Engineer: Let's begin with the surface the binder covers on H-NS, a bacterial DNA-binding protein, here from the Burkholderia cepacia complex. What does it look like?

Analyst: It has a helical face and a mixed face. The helical face runs from Val35 to Tyr54, with greasy residues such as Val43, Cys46, Ile47 and Met50 beside charged ones such as Arg38, Glu39 and Arg42. Ile61, Val65 and Gln68 lie on another helical stretch. The mixed face joins Met80, Pro82 and Gln83 to the chain's end, from Glu104 to Pro111. Nothing here has been tested at the bench: the structures and every effect on binding are computed.

Engineer: Here are the sequences, and the binder is a three-helix minibinder.
Target: MKHGLEGAGVGPLEGNRYLDLVKRHHALQDEIDRVRRREVKRVVSCIVKMMEVYGLDLEQIKDGVERQSSPHREVEPKYMDPQTGKTWSGRGRMPLWMRDKRKEDYLLPAP
Starting binder: MSRFENMSDPEIFRALQRLMERLEKAVSEGDFKEVGDILEEMLEALKAMASKGYASAPGKYFLARIIELILRQ

Predicted structure:
């Protein structure tokens, strides 16, 4: 005994059922793409707002990254004082601004 | 007012470090909603640092790393 009527109603038209499944897949794909685009727009908006906090554009950020590759740059900064922007590589004598502080609290993200 | 306005210097810096770790994971997983949520928190931290009169170099450094991480995709 078999009660699967959807098979009977669509079985003679196998191409119709296949086409319906393809349409559902494409519709779902379109919905996924719309959600992704919305979230990407949100991400871009946040980055633009961050740049506005400091009055930067992409060219200035690229220049900042290029300074790390400068032939005059022999030591990369590892720690930074948030108040002054002074840096320390972690090598040599500990600077006075770090003297009574925990190094891990001032660690910069790796390039 | 954001939650960062009452944080001390090391607290804000640690919060940004933890947010960078979360961001790296979210980007690697393609979780754009989480990326957006993290970036909004980071934006508020950067605004708080600027409003407190901190040097701009730390915020600019974090921003450059954020952009590099996202564009690496």
């Amino acid at each position: 005994m078999k009660h699967g009527l959807e098979g009977a109603g669509v079985g003679p038209l196998e191409g119709n059922r296949y086409l319906d499944l393809v349409k559902r897949h494409h519709a779902l794909q379109d919905e996924i793409d719309r959600v992704r685009r919305r979230e990407v727009k949100r991400v871009v908006s946040c980055i633009v707002k961050m740049m506005e906090v400091y009055g930067l554009d992409l060219e200035q950020i690229k220049d900042g990254v290029e300074r790390q590759s400068s032939p005059h740059r022999e030591v990369e900064p590892k720690y930074m004082d948030p108040q002054t922007g002074k840096t320390w590589s972690g090598r040599g004598r500990m600077p006075l601004w770090m003297r009574d502080k925990r190094k891990e609290d001032y660690l910069l993200p790796a390039p | 007012m954001s939650r960062f306005e009452n944080m001390s210097d090391p607290e804000i810096f640690r919060a940004l470090q933890r947010l960078m770790e979360r961001l790296e994971k979210a980007v690697s997983e393609g979780d754009f909603k989480e990326v957006g949520d993290i970036l909004e928190e980071m934006l508020e931290a950067l605004k708080a640092m600027a409003s407190k009169g901190y040097a701009s170099a730390p915020g600019k450094y974090f921003l450059a790393r954020i952009i590099e991480l996202i564009l690496r995709q």

Engineer: The first round combines Q17M, K33E and A55S. On helix 1, Gln17's side chain hydrogen-bonds to the backbone of target Glu104 and Leu107. On helix 2, Lys33 makes a backbone hydrogen bond to Arg42, with their like charges close. In the loop before helix 3, Ala55 pairs backbone to backbone with Gln83 and touches Thr84. Claim: this variant and the starting design bind the target about equally. True or false?

Analyst: False; the variant is predicted to bind better, and it becomes the running best. Met17 trades its hydrogen bonds for contact with Leu107, Leu108 and Pro109. Glu33 keeps the backbone bond, and Ser55 keeps its pairing. Removing a positive charge from beside Arg42 probably helps, but the three mutations came together, so none can be credited alone.

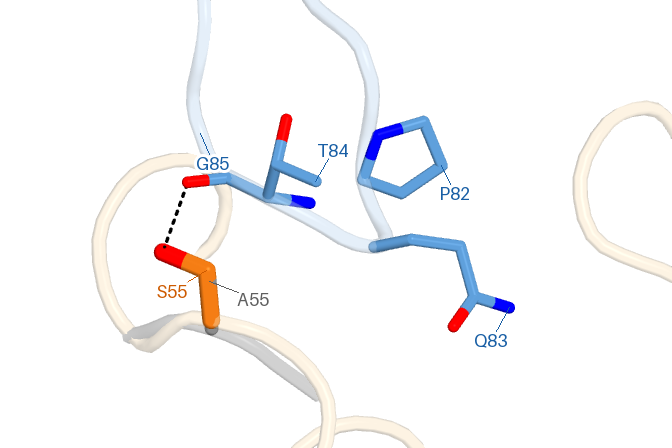
Close-up of A55S near target Pro82, Gln83, Thr84 and Gly85, with the old side chain gray, the new one orange and the target's residues blue. Throughout, dashed lines are the polar contacts of just the one model drawn; a bond that most other predictions lack is treated as absent in the text.

Engineer: Next, D9E, M17Q and A64I. Asp9 on helix 1 hydrogen-bonds to Gln83 and touches Pro82, Met17 lies on Leu107, Leu108 and Pro109, and Ala64 on helix 3 only grazes Gln68. What does this set do to the interaction?

Analyst: It tightens it, by prediction, and this is the new running best. Ile64 now covers Ile61, Gly64, Val65 and Gln68, and its larger greasy side chain is a likely contributor. Gln17 regains its bonds to the backbone of Glu104 and Leu107, while Glu9 makes only light contact. Position 17 has now changed in both directions within improving sets, so it shows no clear preference.

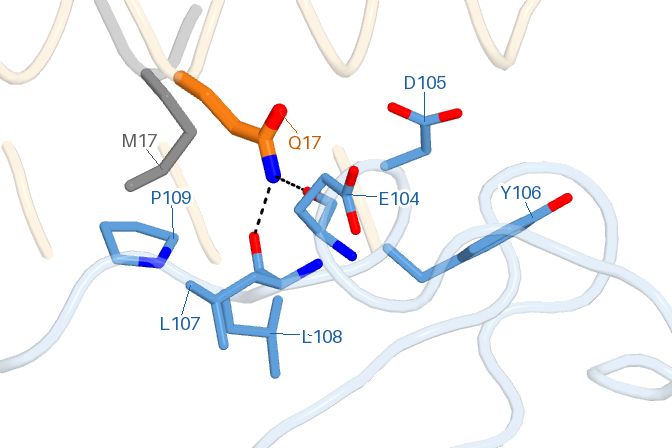
Close-up of M17Q with target Glu104, Asp105, Tyr106, Leu107, Leu108 and Pro109.

Engineer: Now F13Y with L39K. Phe13 on helix 1 sits among Pro82, Asp105, Tyr106, Leu107 and Leu108. Leu39 on helix 2 rests on Val43, Cys46 and Met50. Describe the change in predicted affinity.

Analyst: Predicted affinity falls sharply, and the running best stays. The model can't place this variant reliably, so there are no new contacts to read. A plausible cause is Lys39, which brings a charge to a greasy patch, but Tyr13 can't be ruled out.

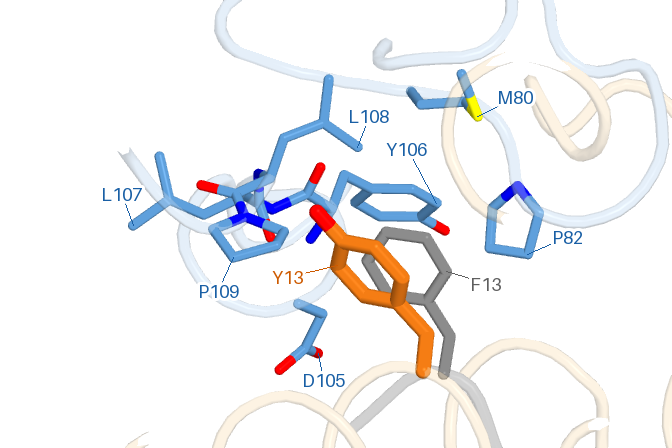
Close-up of F13Y, the variant laid onto the earlier design's pose, with target Met80, Pro82, Asp105, Tyr106, Leu107, Leu108 and Pro109.

Engineer: P10W, Y54S and G59I go in together. All three old residues touch the target only lightly: Pro10 at Pro82, the binder's Tyr54 at Gln83, and Gly59 at the target's Tyr54. Is it true or false that the variant binds about as well as the running best?

Analyst: False; it is predicted to bind much worse, and it is dropped. Yet Trp10 gains Pro82 and Tyr106, Ser54 rests on Gln83, and Ile59 reaches the target's Tyr54. Elsewhere, Lys60 leaves Leu56 and Ile64 leaves Ile61 and Gly64. Those losses look too small to explain so large a drop.

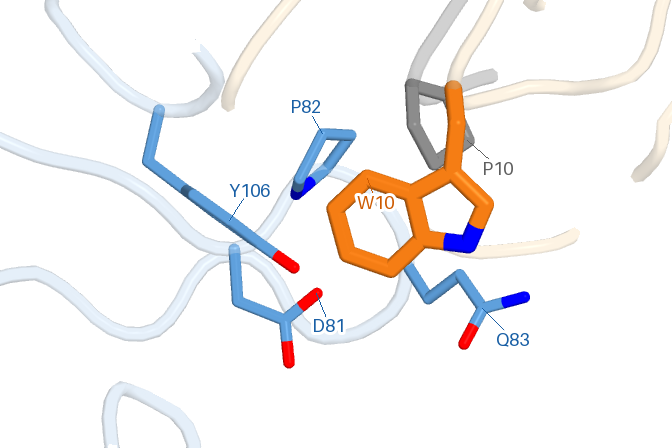
Close-up of P10W with target Asp81, Pro82, Gln83 and Tyr106.

Engineer: Then R14Q, M42K and L63M. Arg14 on helix 1 lies against Asp105, Met42 on helix 2 grazes Met50, and Leu63 on helix 3 covers Met50 and Met51. What happens to the interaction?

Analyst: It loosens greatly in the predictions, so the running best stands. Gln14 still touches Asp105, Lys42 still grazes Met50, and Met63 keeps its contacts and adds Leu56. Ile66, however, comes off Met50. Losing Arg14's positive charge beside Asp105 may matter, but the set doesn't isolate it.

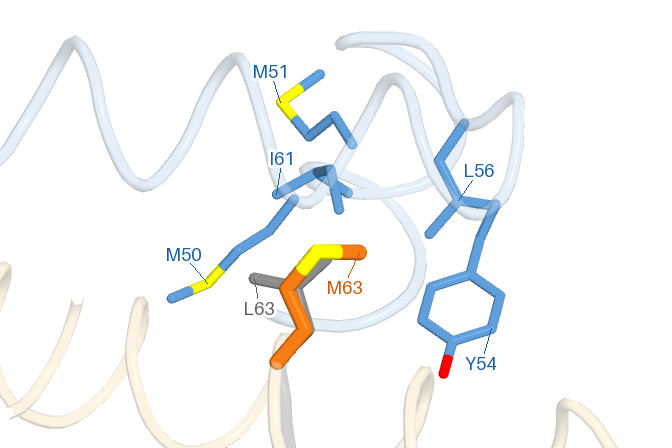
Close-up of L63M with target Met50, Met51, Tyr54, Leu56 and Ile61.

Engineer: F13E and E33N are next. Phe13 still fills the cluster from Pro82 to Leu108, and Glu33 holds Arg42 through a backbone hydrogen bond. How does predicted affinity change?

Analyst: It falls, and the mutations are not kept. Glu13 finds no steady contact, and Gln17 loses both of its hydrogen bonds. Asn33 keeps the backbone bond and even adds a side-chain one to Arg42. The likelier problem is Glu13: a negative charge suits neither the greasy cluster nor nearby Asp105.

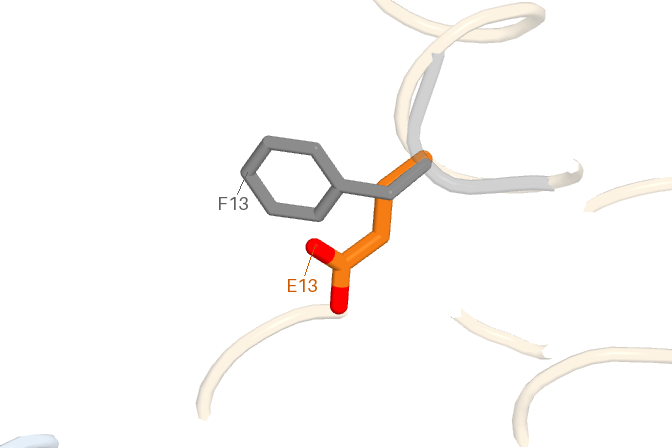
Close-up of F13E, with the old binder laid onto the new pose and no target residue close enough to be drawn.

Engineer: Consider E33L, L46W and P58N. Glu33 has that backbone bond to Arg42. Leu46, on helix 2, rests on Met50 and Tyr54 and makes a backbone bond to Tyr54. Pro58, on helix 3, covers Met80 and Pro82. Claim: binding is about equal. True or false?

Analyst: False; the variant is predicted to bind worse, and the running best is unchanged. Leu33 keeps its backbone bond. Trp46 still covers Met50 and Tyr54 but loses its backbone bond, and Asn58 barely reaches Met80. A polar Asn is probably a poorer partner for Met80 and Pro82 than Pro was, though the three effects can't be separated.

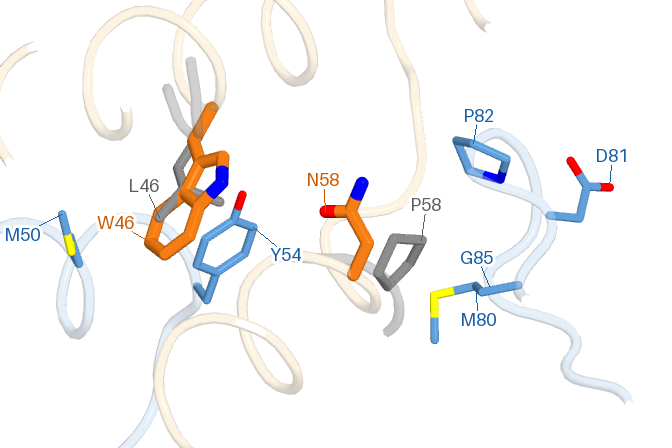
Close-up of L46W and P58N with target Met50, Tyr54, Met80, Asp81, Pro82 and Gly85.

Engineer: F13E returns, this time with S56Y and K60I. Phe13's contacts are as before. On helix 3, Ser56 touches the target's Tyr54, and Lys60 touches Tyr54 and Leu56. Say what this does to the interaction.

Analyst: It is predicted to loosen it, so nothing carries forward. Tyr56 and Ile60 keep the old contacts, while Glu13 again has none and Gln17 again loses its bonds. F13E has now failed to help in two different sets, which fits the idea that a charge is unwelcome there without proving it.

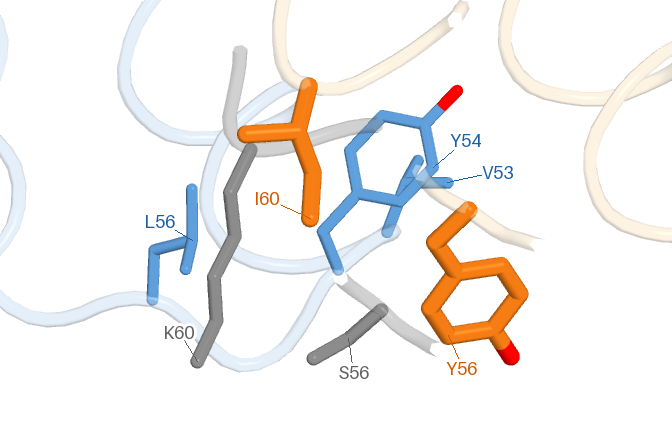
Close-up of K60I and S56Y with target Val53, Tyr54 and Leu56.

Engineer: P10D with F32I. Pro10 grazes Pro82, and Phe32 on helix 2 covers Arg36 and Glu39. Describe the effect on predicted affinity.

Analyst: It rises, and this variant becomes the running best. Asp10 hydrogen-bonds to Tyr106 and rests against it. Ile32 keeps Glu39 but lets go of Arg36. Phe13 also reaches Met80. The new polar contact with Tyr106 is a reasonable explanation, though F32I may share in the gain.

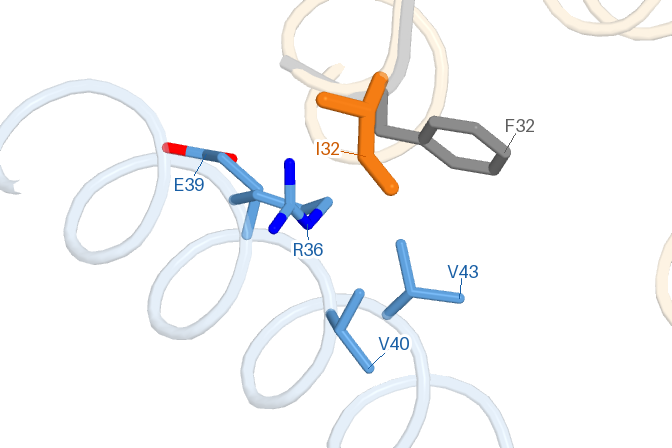
Close-up of F32I with target Arg36, Glu39, Val40 and Val43.

Engineer: On that design, E9W, I32L and L39R. Glu9 now rests on Pro82 and Gln83, Ile32 on Glu39, and Leu39 on Val43, Cys46 and Met50. Does the variant match the running best, true or false?

Analyst: False; it is predicted to bind much worse, and it is set aside. Once more the model gives no trustworthy placement, so the new contacts are unknown. Arg39 would put a charge on the same greasy patch as Lys39 did. That is a likely fault, but Trp9 and Leu32 changed too.

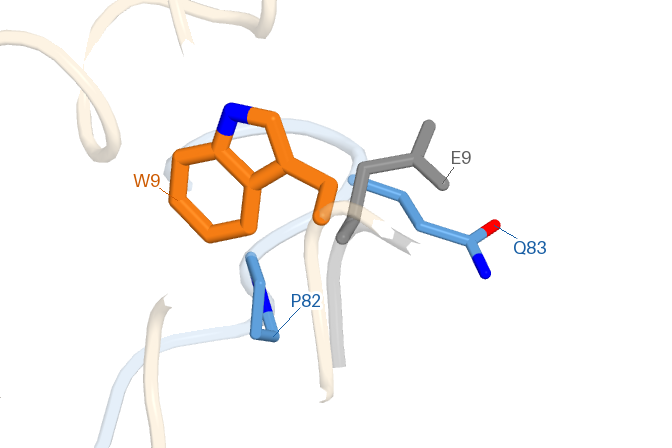
Close-up of E9W, the variant laid onto the earlier design's pose, with target Pro82 and Gln83.

Engineer: I32Y and I64H. Ile32 touches Glu39, and Ile64 covers Ile61, Gly64, Val65 and Gln68. What do they do to the interaction?

Analyst: They loosen it badly, by prediction, and the running best remains. The whole binder shifts. Tyr32 touches Arg36 and Glu39, but His64 meets only Pro109, and Asp10 loses its bond to Tyr106. His is more polar than Ile, so it probably suits Ile61 and Val65 less well.

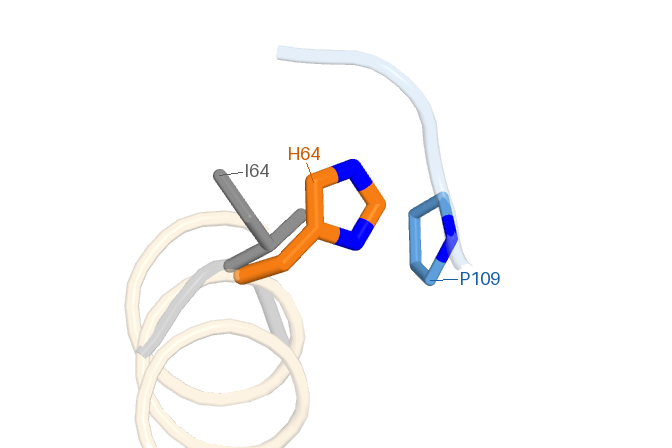
Close-up of I64H, with the old binder laid onto the new pose, and target Pro109.

Engineer: Now the charges: E33K, E40D and R65Q. Glu33 forms a salt bridge with Arg38 and a backbone bond to Arg42. Glu40, also on helix 2, pairs with Arg42 and touches Cys46. Arg65 on helix 3 pairs with Glu76, hydrogen-bonds to Gln68 and to Pro109's backbone, and covers Pro109 and Pro111. How does predicted affinity respond?

Analyst: It falls, and the running best holds. Lys33 sits near Arg42 with a like charge and loses both the salt bridge and the backbone bond. Asp40 keeps its salt bridge but not Cys46. Gln65 keeps its bond to Gln68 but loses Glu76. Losing two charge pairs is the likely reason.

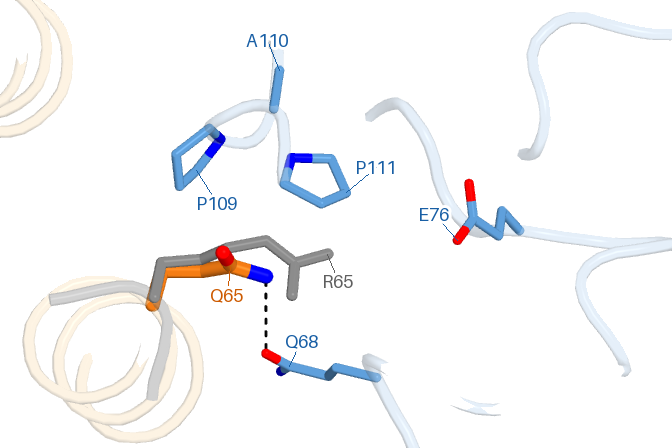
Close-up of R65Q with target Gln68, Glu76, Pro109, Ala110 and Pro111.

Engineer: G59E, I64Y and R65K. Gly59 barely meets the target's Tyr54, while Ile64 and Arg65 have the contacts already described. True or false: binding is about equal?

Analyst: False; the variant is predicted to bind much worse and is not adopted. There is no dependable pose, so the contacts can't say why. Lys65 even keeps the positive charge, so a change of charge at 65 is not the answer.

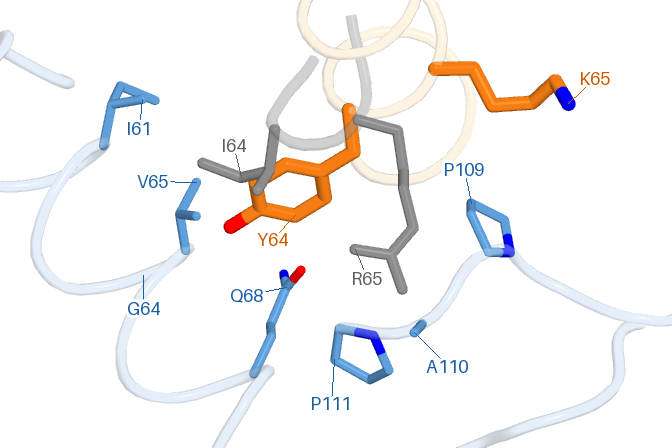
Close-up of I64Y and R65K with target Ile61, Gly64, Val65, Gln68, Pro109, Ala110 and Pro111.

Engineer: D10E and E68S. Asp10 hydrogen-bonds to Tyr106 and rests on it, and Glu68, near the end of helix 3, lies on Val65. What is the effect on the interaction?

Analyst: It loosens, according to the model, and the running best stays. Glu10 still touches Tyr106 but loses the hydrogen bond, and Ser68 barely reaches Val65. The charge at position 10 is the same, so Glu's extra length may be what costs the bond. The smaller Ser68 could also contribute.

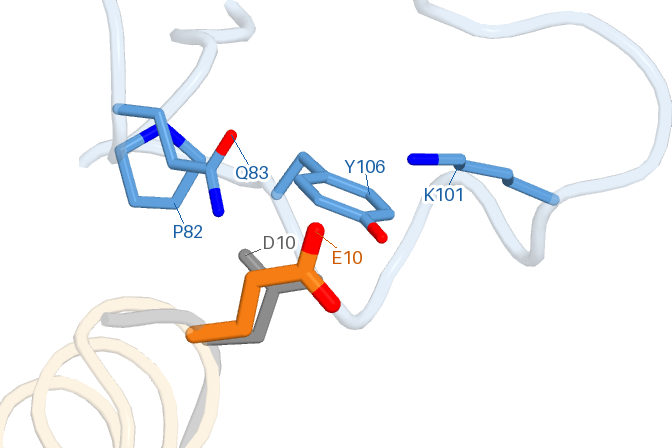
Close-up of D10E with target Pro82, Gln83, Lys101 and Tyr106.

Engineer: E40L, L43F and Y61A. Glu40 pairs with Arg42, Leu43 on helix 2 covers Lys49 and Met50, and Tyr61 on helix 3 covers Met80, Leu108 and Pro109. Describe the change in predicted affinity.

Analyst: It falls, so the mutations are not carried forward. Phe43 keeps its contacts and adds Val53. Leu40 has no salt bridge, and Ala61 only grazes Met80 and Leu108. A lost charge pair and a side chain too small to replace Tyr61 probably outweigh Phe43's gain.

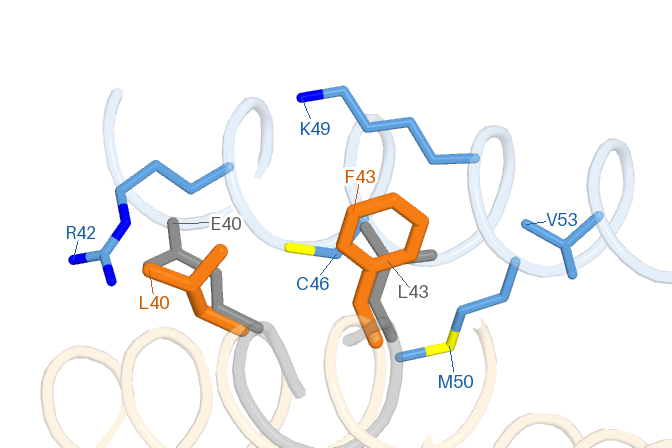
Close-up of L43F and E40L with target Arg42, Cys46, Lys49, Met50 and Val53.

Engineer: F13V and I70F. Phe13 touches Met80, Pro82 and Asp105 through Leu108, while Ile70, near the end of helix 3, grazes Ile47. Claim: the variant equals the running best. True or false?

Analyst: False; it is predicted to bind much worse, and the running best is kept. The binder shifts, Val13 has no steady contact, and Asp10 loses its bond to Tyr106. Phe70 does gain Val43 and Ile47. Val is greasy but smaller than Phe and not aromatic, so greasiness alone may not be enough at 13.

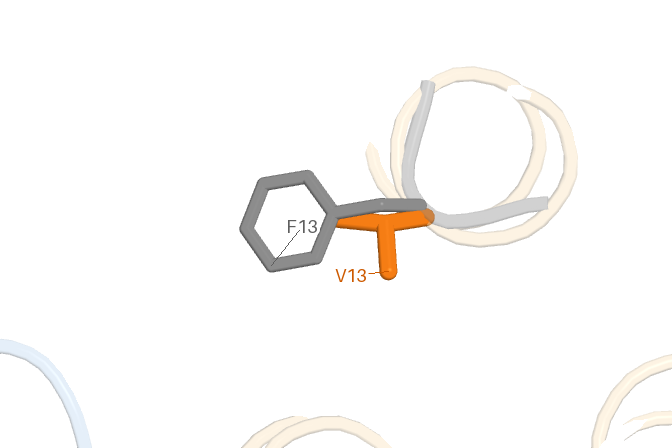
Close-up of F13V, with the old binder laid onto the new pose and no target residue close enough to be drawn.

Engineer: F62Y and I64E. Phe62 on helix 3 lies on Pro109, and Ile64 covers Ile61, Gly64, Val65 and Gln68. Say what they do to the interaction.

Analyst: They loosen it, in the predictions, and the running best is unchanged. Tyr62 stays on Pro109. Glu64 gains a hydrogen bond to Gln68 but gives up Ile61 and Val65. That bond probably doesn't repay the lost greasy contact.

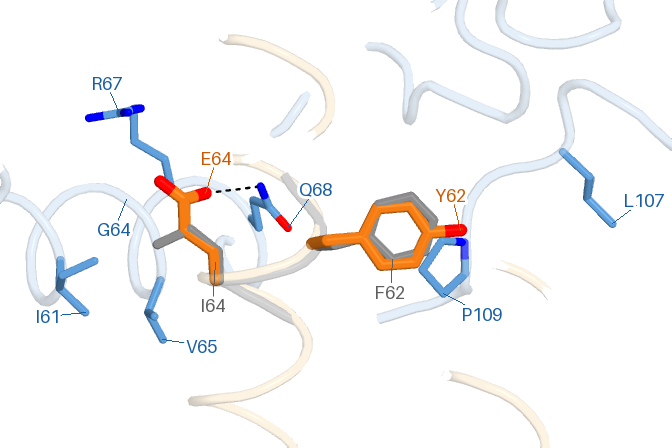
Close-up of I64E and F62Y with target Ile61, Gly64, Val65, Arg67, Gln68, Leu107 and Pro109.

Engineer: So which design comes out on top?

Analyst: The one set by P10D and F32I. Relative to the start it carries D9E, P10D, F32I, K33E, A55S and A64I, with Gln17 back in place, and it is predicted to bind far better than the start.
Best design: MSRFENMSEDEIFRALQRLMERLEKAVSEGDIEEVGDILEEMLEALKAMASKGYSSAPGKYFLIRIIELILRQ

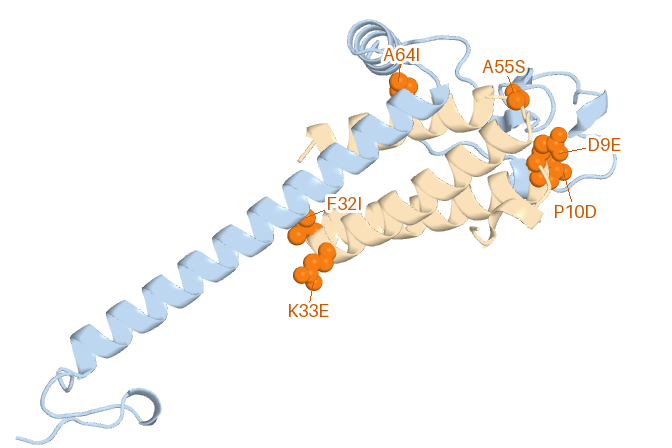
The whole final complex, with the target pale blue, the binder pale orange and the side chains that differ from the start shown as orange spheres.

Engineer: What does this target want from a binder?

Analyst: The predictions favor a large aromatic at 13, for the cluster of Met80, Pro82 and Tyr106 to Leu108. Every set that replaced Phe13, with Tyr, Glu or Val, did worse. They favor a greasy residue at 39, against Val43, Cys46 and Met50; both sets that put a positive charge there lost badly. At 64 they favor Ile, over Ile61 and Val65, since the sets with His, Tyr or Glu all fell.

Charge matters around the edges. Glu33 and Glu40 suit Arg38 and Arg42, and Arg65 suits Glu76, Gln68 and the chain's end. Asp10 looks well matched to Tyr106, where the sets with Trp or Glu did worse. Tyr61 and Pro58 are best left covering Met80 and its neighbors.

What to avoid is a charge on a greasy patch, a positive charge beside Arg42, or a small side chain where a large one fills space. Since every round combined mutations, these are leanings, not proofs about single residues.